Interviewer: The target is a conserved domain protein from Enterobacterales: MKLIYCKFFKKKMPQLESQPFPGKLGKRIFYEISKEAWNFWIVQQTILINEKNIDVSSKENREFLMKKMEDFFFLK

The starting antibody Fv, numbered sequentially along each chain, is: VH: QVQLVQSGAEVKKPGASVKVSCKAFGYTFTDHDIHWVRQAPGQGLEWVGWINPKHDTTRYAQKFQGRVTMTRDTSISTAYMELSRLRSDDTAVYYCAREEDDYFYSWLLYWGQGTMVTVSS VL: DIQMTQSPSSVSASVGDRVTIACQASQSVFSYLNWYQQRPGKAPQLLIYKADELESGVPSRFSGSGSGTDFTLTINSLQPEDFATYYCQQDWIDPWTFGGGTKLEIK

Predicted starting complex, target first:
């Protein structure tokens, strides 16, 4: 179990087991966001998808969700 | 301009090990993951794994887990792939390739010239 | 692992023809699908990334389409330099996997 400094919780916590999705954002999350913070986002993402009836097969909608994810983890 | 230059062809006996190098030019070596992909004669492409040179993090295809080790030397901008306990079916051209990333996507744009590894008794 | 199935495995065509190559993923890879061209004795070269984005310097006669599980590479008005092997590749989930290849031969 590898520990990283989680920028969401501001302490050392277990790292995700793998990069959650490709690209620069996926890499940033893999190295800077803990497994626990990721699970927190998954709950929030599910709520957002259901409330706005988001079709996750759409490229535009997936990119929208990824931007919301970035805001969730890294905005104050 | 980005270039990946690989070490020369190798001939090995079954049971031996081989270490292939991939020297990077024209960019900041630690900014990009390096992938290794092999191709047996007359066959398709097979992903072996990747290394992140900045963090020294690796991921290997399950097929190679326990036999492959990927390393790097950031002082000379060089990635390495070592494959142990060689078998005749490891005979292939081994390519290194640089991962390109945008915010949400990745792909392999720059490839080395390939290193032929021949395993024969 | 995501299995990538290409068809046809080979095609014989003439200069000027239109050729279509299919690629099917065993589960959704969304738009995380790339196409490569490989000439004999050479490393693969990227043609298309993100399912439909043409890499810089690649002629406009190449195009990609599809999302999810079904993808297509189309080559309009074949040129002599297009006779090569073509691979699709998904990079949504490790391990990254390639299709079996489609060899395009001159008729």
């Amino acid at each position: 179990m590898k520990l990283i400094y989680c920028k969401f919780f501001k302490k050392k916590m277990p790292q995700l087991e793998s990069q959650p999705f490709p690209g620069k954002l996926g890499k940033r999350i893999f190295y800077e966001i803990s497994k626990e913070a990721w699970n927190f986002w998954i709950v929030q993402q599910t709520i957002l998808i259901n409330e706005k009836n988001i079709d996750v097969s759409s490229k535009e909608n997936r990119e929208f969700l990824m931007k919301k994810m970035e805001d969730f983890f890294f905005l104050k | 301009q980005v270039q990946l230059v690989q070490s020369g062809a190798e001939v090995k006996k079954p049971g031996a090990s081989v270490k292939v190098s991939c020297k990077a030019f024209g960019y900041t070596f630690t900014d990009h993951d390096i992938h290794w992909v092999r191709q047996a004669p007359g066959q398709g492409l097979e992903w072996v794994g990747w290394i992140n040179p900045k963090h020294d993090t690796t991921r290997y295809a399950q097929k190679f887990q326990g036999r492959v080790t990927m390393t790097r030397d950031t002082s000379i901008s060089t990635a390495y792939m070592e494959l142990s306990r060689l078998r005749s079916d490891d005979t292939a051209v081994y390519y290194c390739a640089r991962e390109e990333d945008d915010y949400f996507y990745s792909w392999l744009l720059y490839w080395g010239q390939g290193t032929m590894v021949t395993v024969s008794s | 692992d995501i299995q990538m199935t290409q068809s046809p495995s080979s095609v014989s065509a003439s200069v000027g023809d239109r050729v279509t190559i299919a690629c099917q993923a065993s589960q959704s890879v969304f738009s995380y699908l790339n196409w490569y061209q490989q000439r004999p004795g050479k490393a693969p070269q990227l043609l298309i990334y993100k399912a439909d984005e043409l890499e810089s310097g690649v002629p406009s006669r190449f195009s990609g389409s599809g999302s999810g599980t079904d993808f297509t590479l189309t080559i309009n008005s074949l040129q002599p330099e297009d006779f090569a092997t073509y691979y699709c590749q998904q990079d949504w989930i490790d391990p990254w996997t390639f299709g079996g290849g489609t060899k395009l031969e001159i008729k």

Designer: Every structure and every effect on binding here comes from computation, not experiment.

Interviewer: True or false: heavy-chain phenylalanine 104 to tyrosine costs some binding.

Designer: False; predicted binding is retained, and the start remains the working design. Both rings lie against target Glu63 and Met66, with tyrosine trading target Lys67 for Leu25. Elsewhere, a hydrogen bond forms to target Tyr31 and another, to target Glu17, disappears.

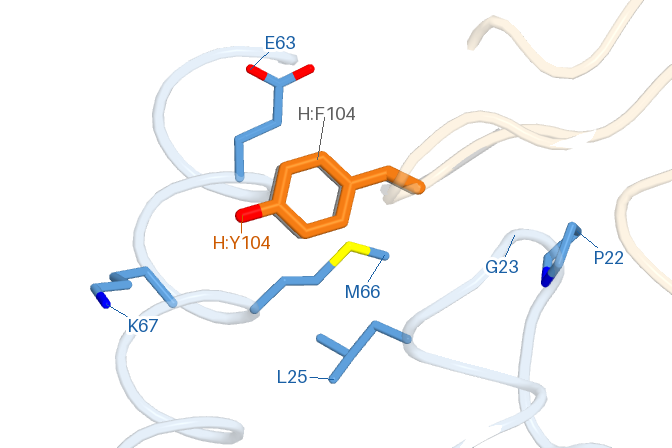
Heavy-chain phenylalanine 104 (gray) to tyrosine (orange), with target residues including Leu25, Glu63, Met66 and Lys67 in blue. Throughout, dashed lines are the polar contacts of just the one model drawn; a bond that most other predictions lack is treated as absent in the text.

Interviewer: Suppose the working design acquires heavy-chain histidine 55 to leucine, light-chain tyrosine 32 to aspartate and light-chain tryptophan 92 to isoleucine. Which way does binding move?

Designer: Sharply downward, in the prediction. The original rings cover target Tyr31, Phe21 and Pro22. Losing that aromatic packing may be the cause, but the mutant cannot be placed reliably on the target.

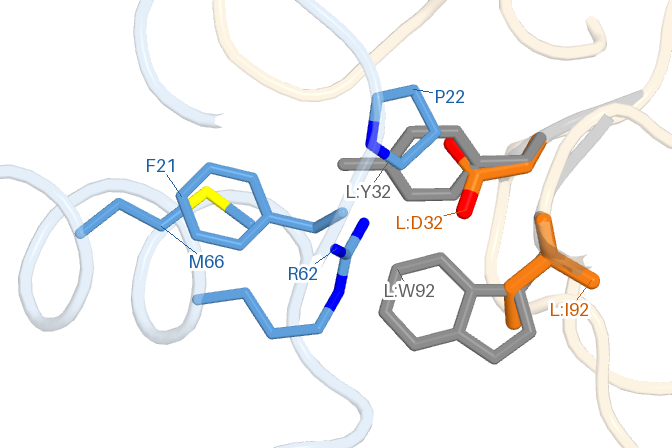
Light-chain tryptophan 92 to isoleucine and tyrosine 32 to aspartate, overlaid on the earlier pose near target Phe21 and Pro22.

Interviewer: With heavy-chain histidine 55 and tyrosine 103 both changed to tryptophan, plus light-chain aspartate 91 to glutamate, would the binder hold more firmly?

Designer: No, less firmly, as modelled. Heavy-chain Trp103 keeps the backbone hydrogen bonds to target Lys24 and Leu25 but loses tyrosine's bond to target Glu70. Heavy-chain Trp55 still meets target Tyr31, and light-chain Glu91 leans further onto target Pro22. No single mutation can be blamed.

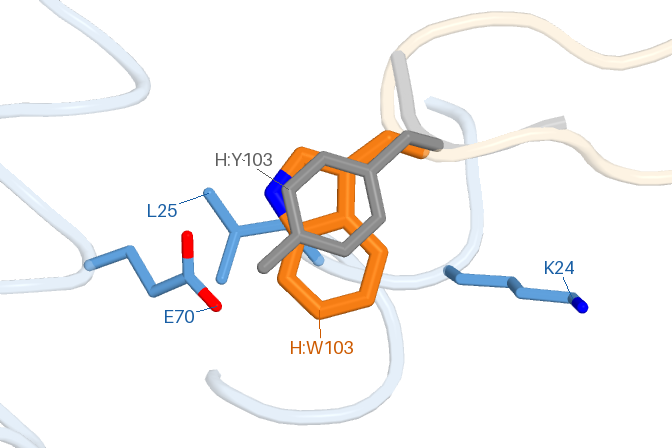
Heavy-chain tyrosine 103 to tryptophan, with target Lys24, Leu25 and Glu70.

Interviewer: Does light-chain serine 31 to arginine reduce affinity?

Designer: Yes, it greatly reduces predicted affinity. Serine only grazes target Arg62, whereas arginine presses against target Lys59. A long, positive side chain beside these positive residues is probably repelled.

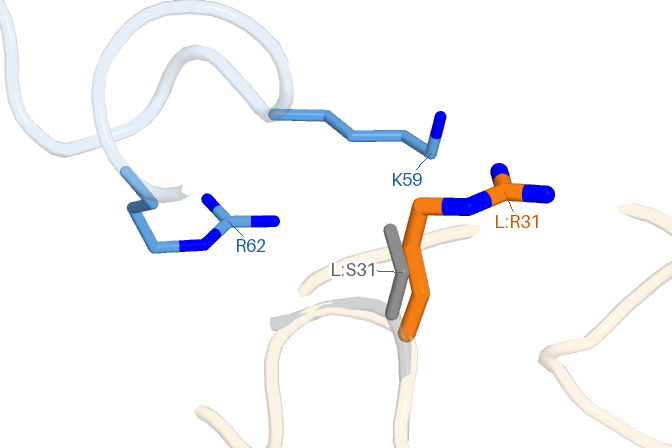
Light-chain serine 31 to arginine, with target Lys59 and Arg62.

Interviewer: Do heavy-chain histidine 55 to aspartate, heavy-chain glutamate 99 to aspartate and light-chain tyrosine 32 to phenylalanine reduce binding?

Designer: Yes, computed binding falls steeply. The original residues respectively rest on target Tyr31, form a salt bridge with target Lys27 and cover target Pro22. The mutant's position is too uncertain to tell which contact suffers.

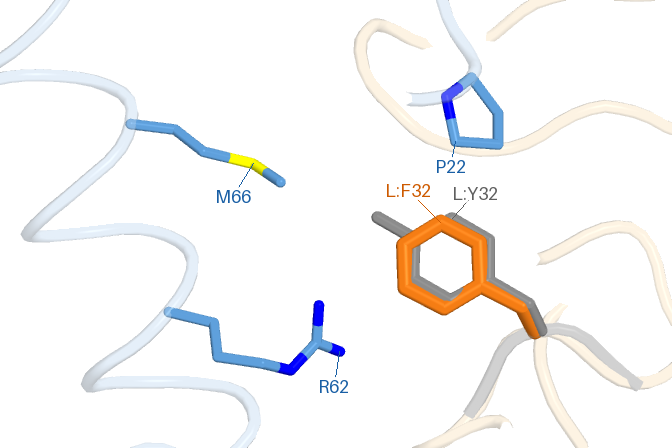
Light-chain tyrosine 32 to phenylalanine, overlaid on the earlier pose near target Pro22, Arg62 and Met66.

Interviewer: Is heavy-chain arginine 59 to histidine, with light-chain serine 31 to glutamine, a downgrade?

Designer: No, a predicted lateral move, and it is not kept. Histidine gives up arginine's contact with target Ser18 and its hydrogen bond to the target Glu17 backbone. The uncharged glutamine reaches target Lys59 and hydrogen-bonds to target Arg62, so loss and gain may cancel.

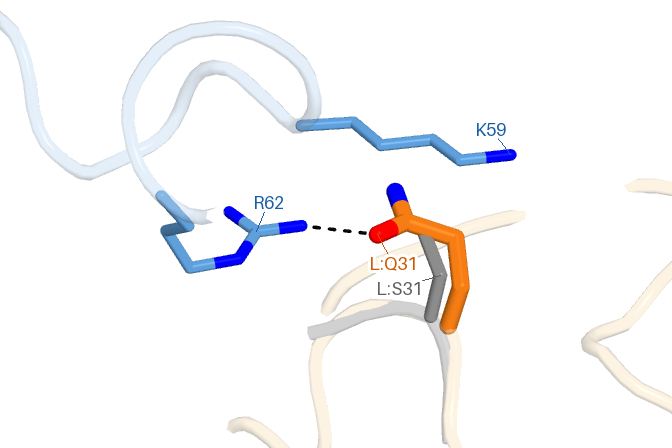
Light-chain serine 31 to glutamine, with target Lys59 and Arg62.

Interviewer: True or false: heavy-chain aspartate 101 to phenylalanine, with light-chain aspartate 52 to arginine, costs binding.

Designer: True, much of the predicted binding is lost, and no dependable pose emerges. Heavy-chain Asp101 sits against target Gly23, Lys24 and Lys27, while light-chain Asp52 has no consistent partner. Removing acids and adding a positive charge plausibly suits this lysine-rich surface poorly.

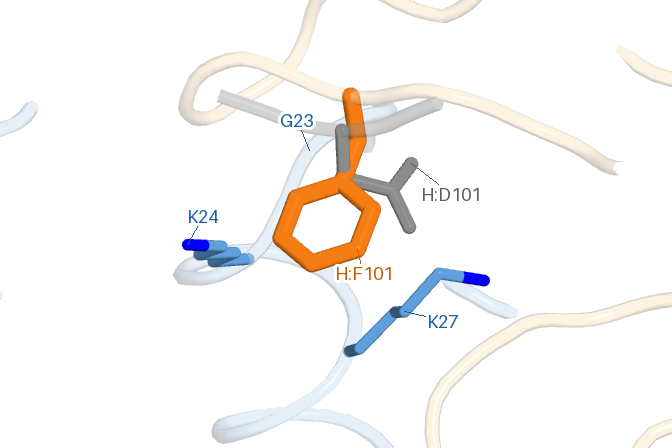
Heavy-chain aspartate 101 to phenylalanine, overlaid on the earlier pose near target Gly23, Lys24 and Lys27.

Interviewer: If the working design takes heavy-chain aspartate 33 to asparagine and heavy-chain tyrosine 103 to glutamate, where does binding go?

Designer: Upward, by the prediction, and this becomes the working design. Asparagine gives up the salt bridge to target Lys27, but heavy-chain Asp101 takes it over, and heavy-chain Asn52 and Thr57 gain hydrogen bonds to target Tyr31. Glutamate preserves the backbone bonds to target Lys24 and Leu25, though it replaces a hydrogen bond to target Glu70 with a nearby like charge. The gains elsewhere may outweigh that.

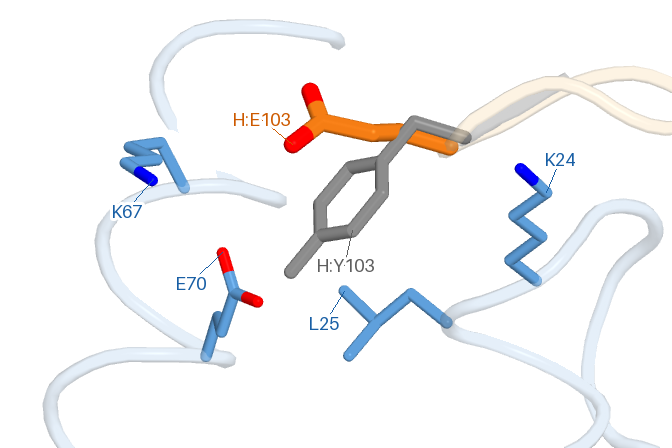
Heavy-chain tyrosine 103 to glutamate, with target Lys24, Leu25, Lys67 and Glu70.

Interviewer: Would heavy-chain histidine 55 to isoleucine and light-chain tryptophan 92 to methionine give a firmer hold?

Designer: No, the modelled hold is about the same, so neither is adopted. Isoleucine still meets target Tyr31, but methionine leaves target Phe21 and only brushes Pro22. Hydrogen bonds to target Tyr31 and Glu17 vanish, perhaps offset by new contacts from light-chain Ser31 and Lys50 to target Lys59.

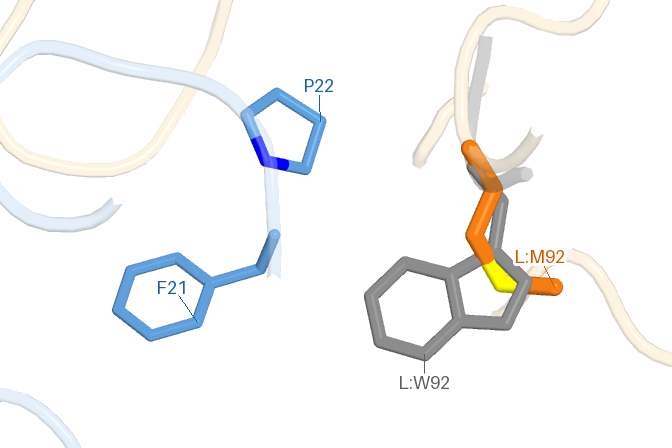
Light-chain tryptophan 92 to methionine, with target Phe21 and Pro22.

Interviewer: Does heavy-chain glutamate 99 to aspartate, on its own, reduce affinity?

Designer: Yes, expected affinity drops. The salt bridge to target Lys27 survives, and heavy-chain Asp101 even adds packing there, so the contacts offer no clear explanation. The shorter acid may reach the lysine less comfortably.

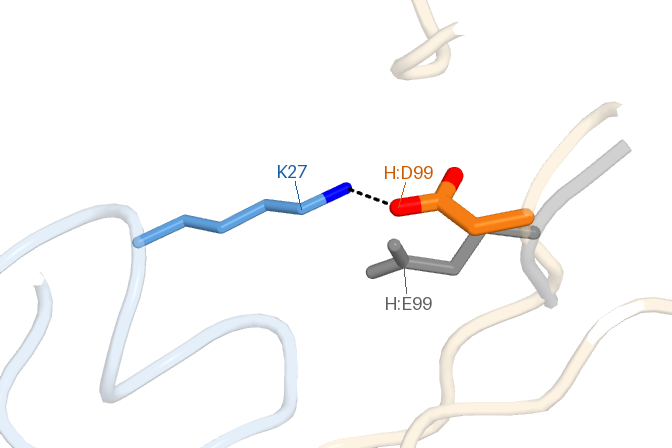
Heavy-chain glutamate 99 to aspartate, with target Lys27.

Interviewer: Does light-chain aspartate 91 to threonine reduce binding?

Designer: No, it increases predicted binding and joins the working design. Either residue only skims target Pro22, so contacts do not account for the gain. Possibly a neutral side chain is easier than an acid to accommodate near that nonpolar ring.

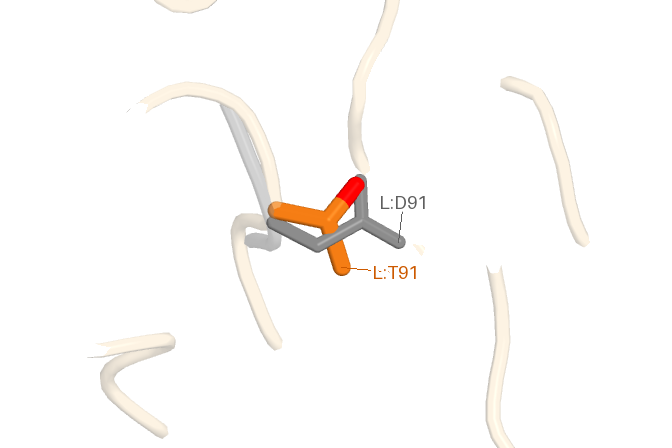
Light-chain aspartate 91 to threonine, with no target residue close enough to draw.

Interviewer: Should heavy-chain aspartate 101 to glutamine, with heavy-chain tyrosine 105 to histidine, count as a downgrade?

Designer: Yes, a large predicted downgrade, with no trustworthy placement. Neutral glutamine cannot reproduce aspartate's salt bridge to target Lys27, which may matter. The tyrosine only lightly touches target Pro22, Gly23, Lys59 and Glu63, but its replacement could contribute too.

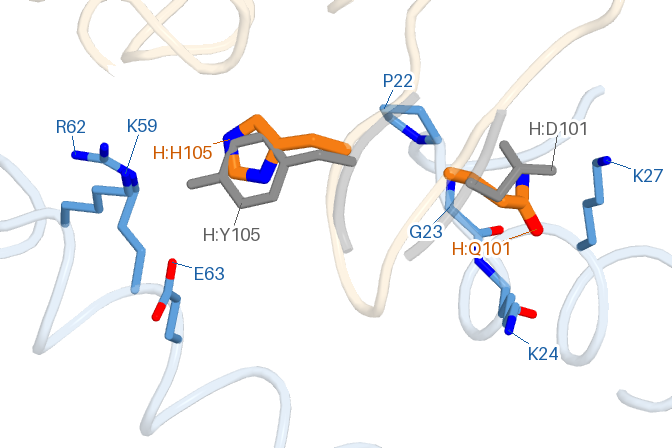
Heavy-chain aspartate 101 to glutamine and tyrosine 105 to histidine, overlaid on the earlier pose near target Gly23, Lys27, Lys59 and Glu63.

Interviewer: True or false: heavy-chain asparagine 33 to glycine, with light-chain serine 31 to methionine, costs binding.

Designer: True, computed binding is weaker. Glycine loses asparagine's faint contact with target Lys27. Methionine settles against target Lys59, where serine only grazes Lys59 and Arg62. A looser loop, or a greasy side chain among charges, could be responsible.

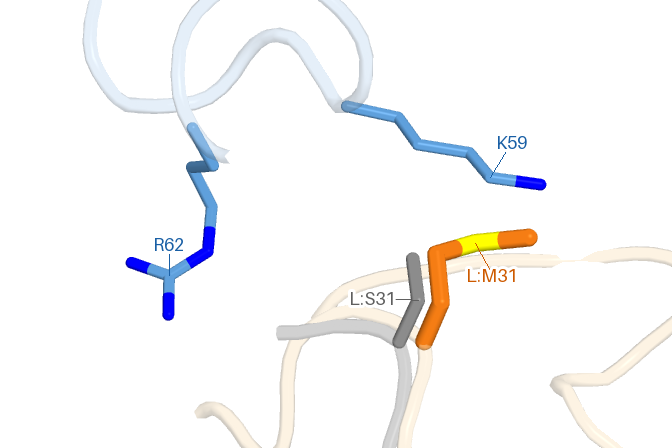
Light-chain serine 31 to methionine, with target Lys59 and Arg62.

Interviewer: Imagine adding heavy-chain histidine 55 to tryptophan and heavy-chain tyrosine 105 to methionine. Which direction does binding take?

Designer: Far downward, as modelled. Tryptophan stays on target Tyr31, methionine loses tyrosine's light contacts with target Lys59 and Glu63, and heavy-chain Phe104 comes off target Leu25. These changes look small for such a drop; perhaps the tyrosine also supports its loop.

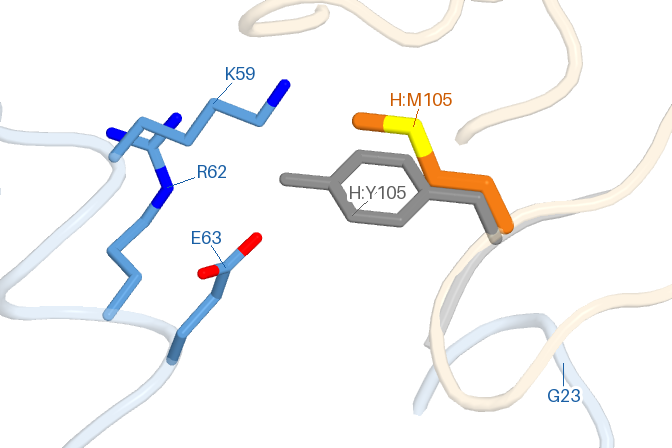
Heavy-chain tyrosine 105 to methionine, with target Gly23, Lys59, Arg62 and Glu63.

Interviewer: Would the binder hold more firmly with heavy-chain asparagine 52 to aspartate, heavy-chain phenylalanine 104 to tyrosine and light-chain leucine 33 to valine?

Designer: Yes, more firmly in the prediction, and all three enter the working design. Aspartate keeps the hydrogen bond to target Tyr31 without the packing. Tyrosine retains target Leu25, Glu63 and Met66 but loses Lys67, and light-chain position 33 has no regular target contact either way. That leaves the gain unexplained, and the tyrosine alone makes little difference in the starting design.

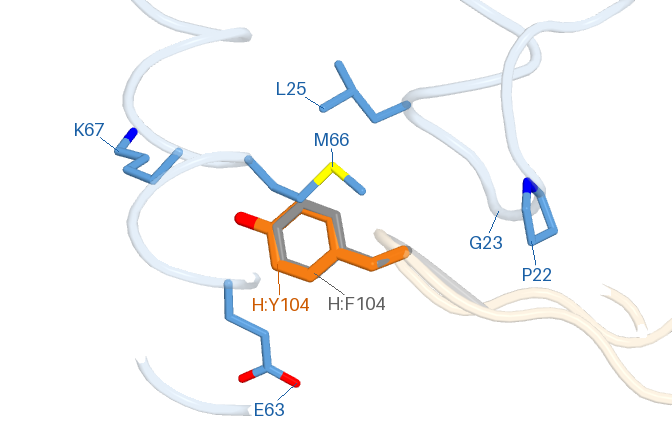
Heavy-chain phenylalanine 104 to tyrosine, with target Leu25, Glu63, Met66 and Lys67.

Interviewer: Does heavy-chain threonine 57 to aspartate, with heavy-chain tyrosine 104 back to phenylalanine, reduce affinity?

Designer: Yes, predicted affinity declines. The ring keeps its partners, and aspartate maintains the hydrogen bond to target Tyr31 while adding packing. However, target Lys27 leaves its salt bridges with heavy-chain Glu99 and Asp101 to bond with heavy-chain Asp52 and Asn33. That may be a poorer arrangement.

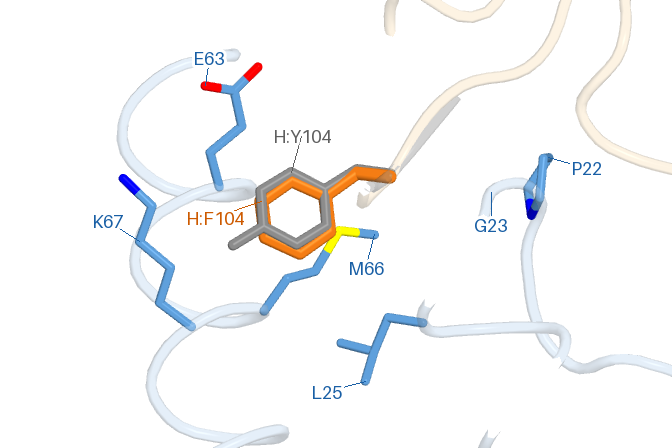
Heavy-chain tyrosine 104 to phenylalanine, with target Leu25, Glu63 and Met66.

Interviewer: Do heavy-chain asparagine 33 to glutamate and heavy-chain threonine 57 to methionine reduce binding?

Designer: Yes, modelled binding falls. Glutamate turns a faint contact with target Lys27 into a salt bridge. Methionine lies against target Phe30 and Tyr31 without threonine's hydrogen bond, though heavy-chain His55 gains one to that tyrosine. The added contacts do not explain a loss; acids may be crowding around the lysine.

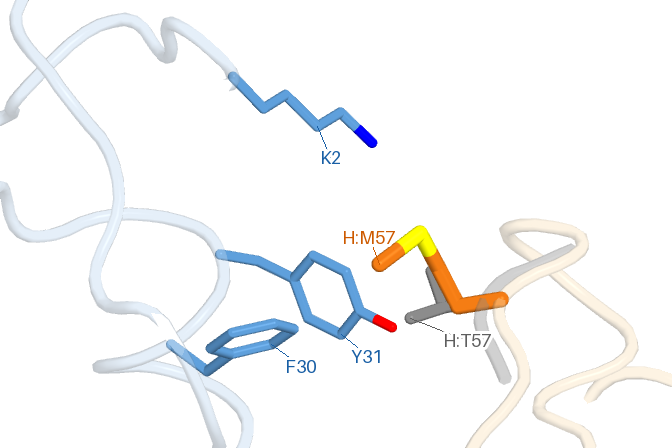
Heavy-chain threonine 57 to methionine, with target Lys2, Phe30 and Tyr31.

Interviewer: Which design comes out best?

Designer: The working design carrying heavy-chain Asn33, Asp52, Glu103 and Tyr104 with light-chain Val33 and Thr91. It is predicted to bind far better than the start, and its sequence is: VH: QVQLVQSGAEVKKPGASVKVSCKAFGYTFTDHNIHWVRQAPGQGLEWVGWIDPKHDTTRYAQKFQGRVTMTRDTSISTAYMELSRLRSDDTAVYYCAREEDDEYYSWLLYWGQGTMVTVSS VL: DIQMTQSPSSVSASVGDRVTIACQASQSVFSYVNWYQQRPGKAPQLLIYKADELESGVPSRFSGSGSGTDFTLTINSLQPEDFATYYCQQTWIDPWTFGGGTKLEIK

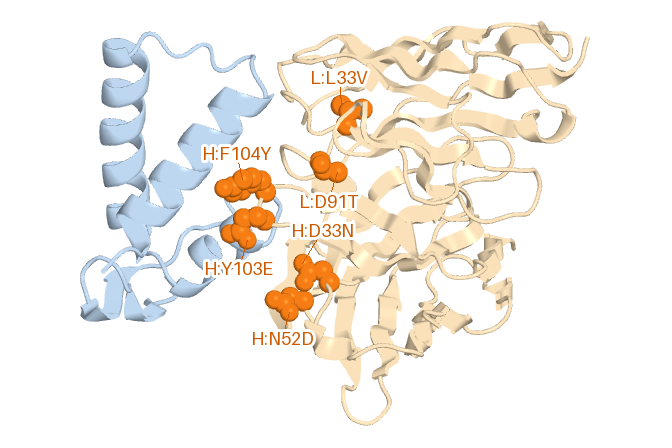
The final complex, with the target pale blue, the binder pale orange and side chains that differ from the start as orange spheres.

Interviewer: What does this target want from a binder?

Designer: The predictions favor heavy-chain Glu99 and Asp101 pairing with target Lys27, with the longer acid at 99. A further acid at heavy-chain 33 appears unnecessary. Heavy-chain 102 and 103 hold target Lys24 and Leu25 through the backbone, so 103 need not be aromatic, and heavy-chain Ser106 bonds to the target Gly23 backbone.

They also favor rings at heavy-chain 104, over target Leu25 and Met66, at heavy-chain 105, beside target Glu63, and at light-chain 32 and 92, around target Phe21 and Pro22, although one mutant tolerates methionine at 92. Target Tyr31 takes hydrogen bonds from small polar residues at heavy-chain 52 and 57, and packing from heavy-chain His55. Light-chain Phe30 and Ser31 meet target Arg62, while light-chain Asp52 pairs with target Lys59.

The clearest things to avoid are arginine at light-chain 31 and a shortened acid at heavy-chain 99. Replacing heavy-chain Asp101, heavy-chain Tyr105 or light-chain Tyr32 also accompanies large predicted losses, though always alongside other mutations.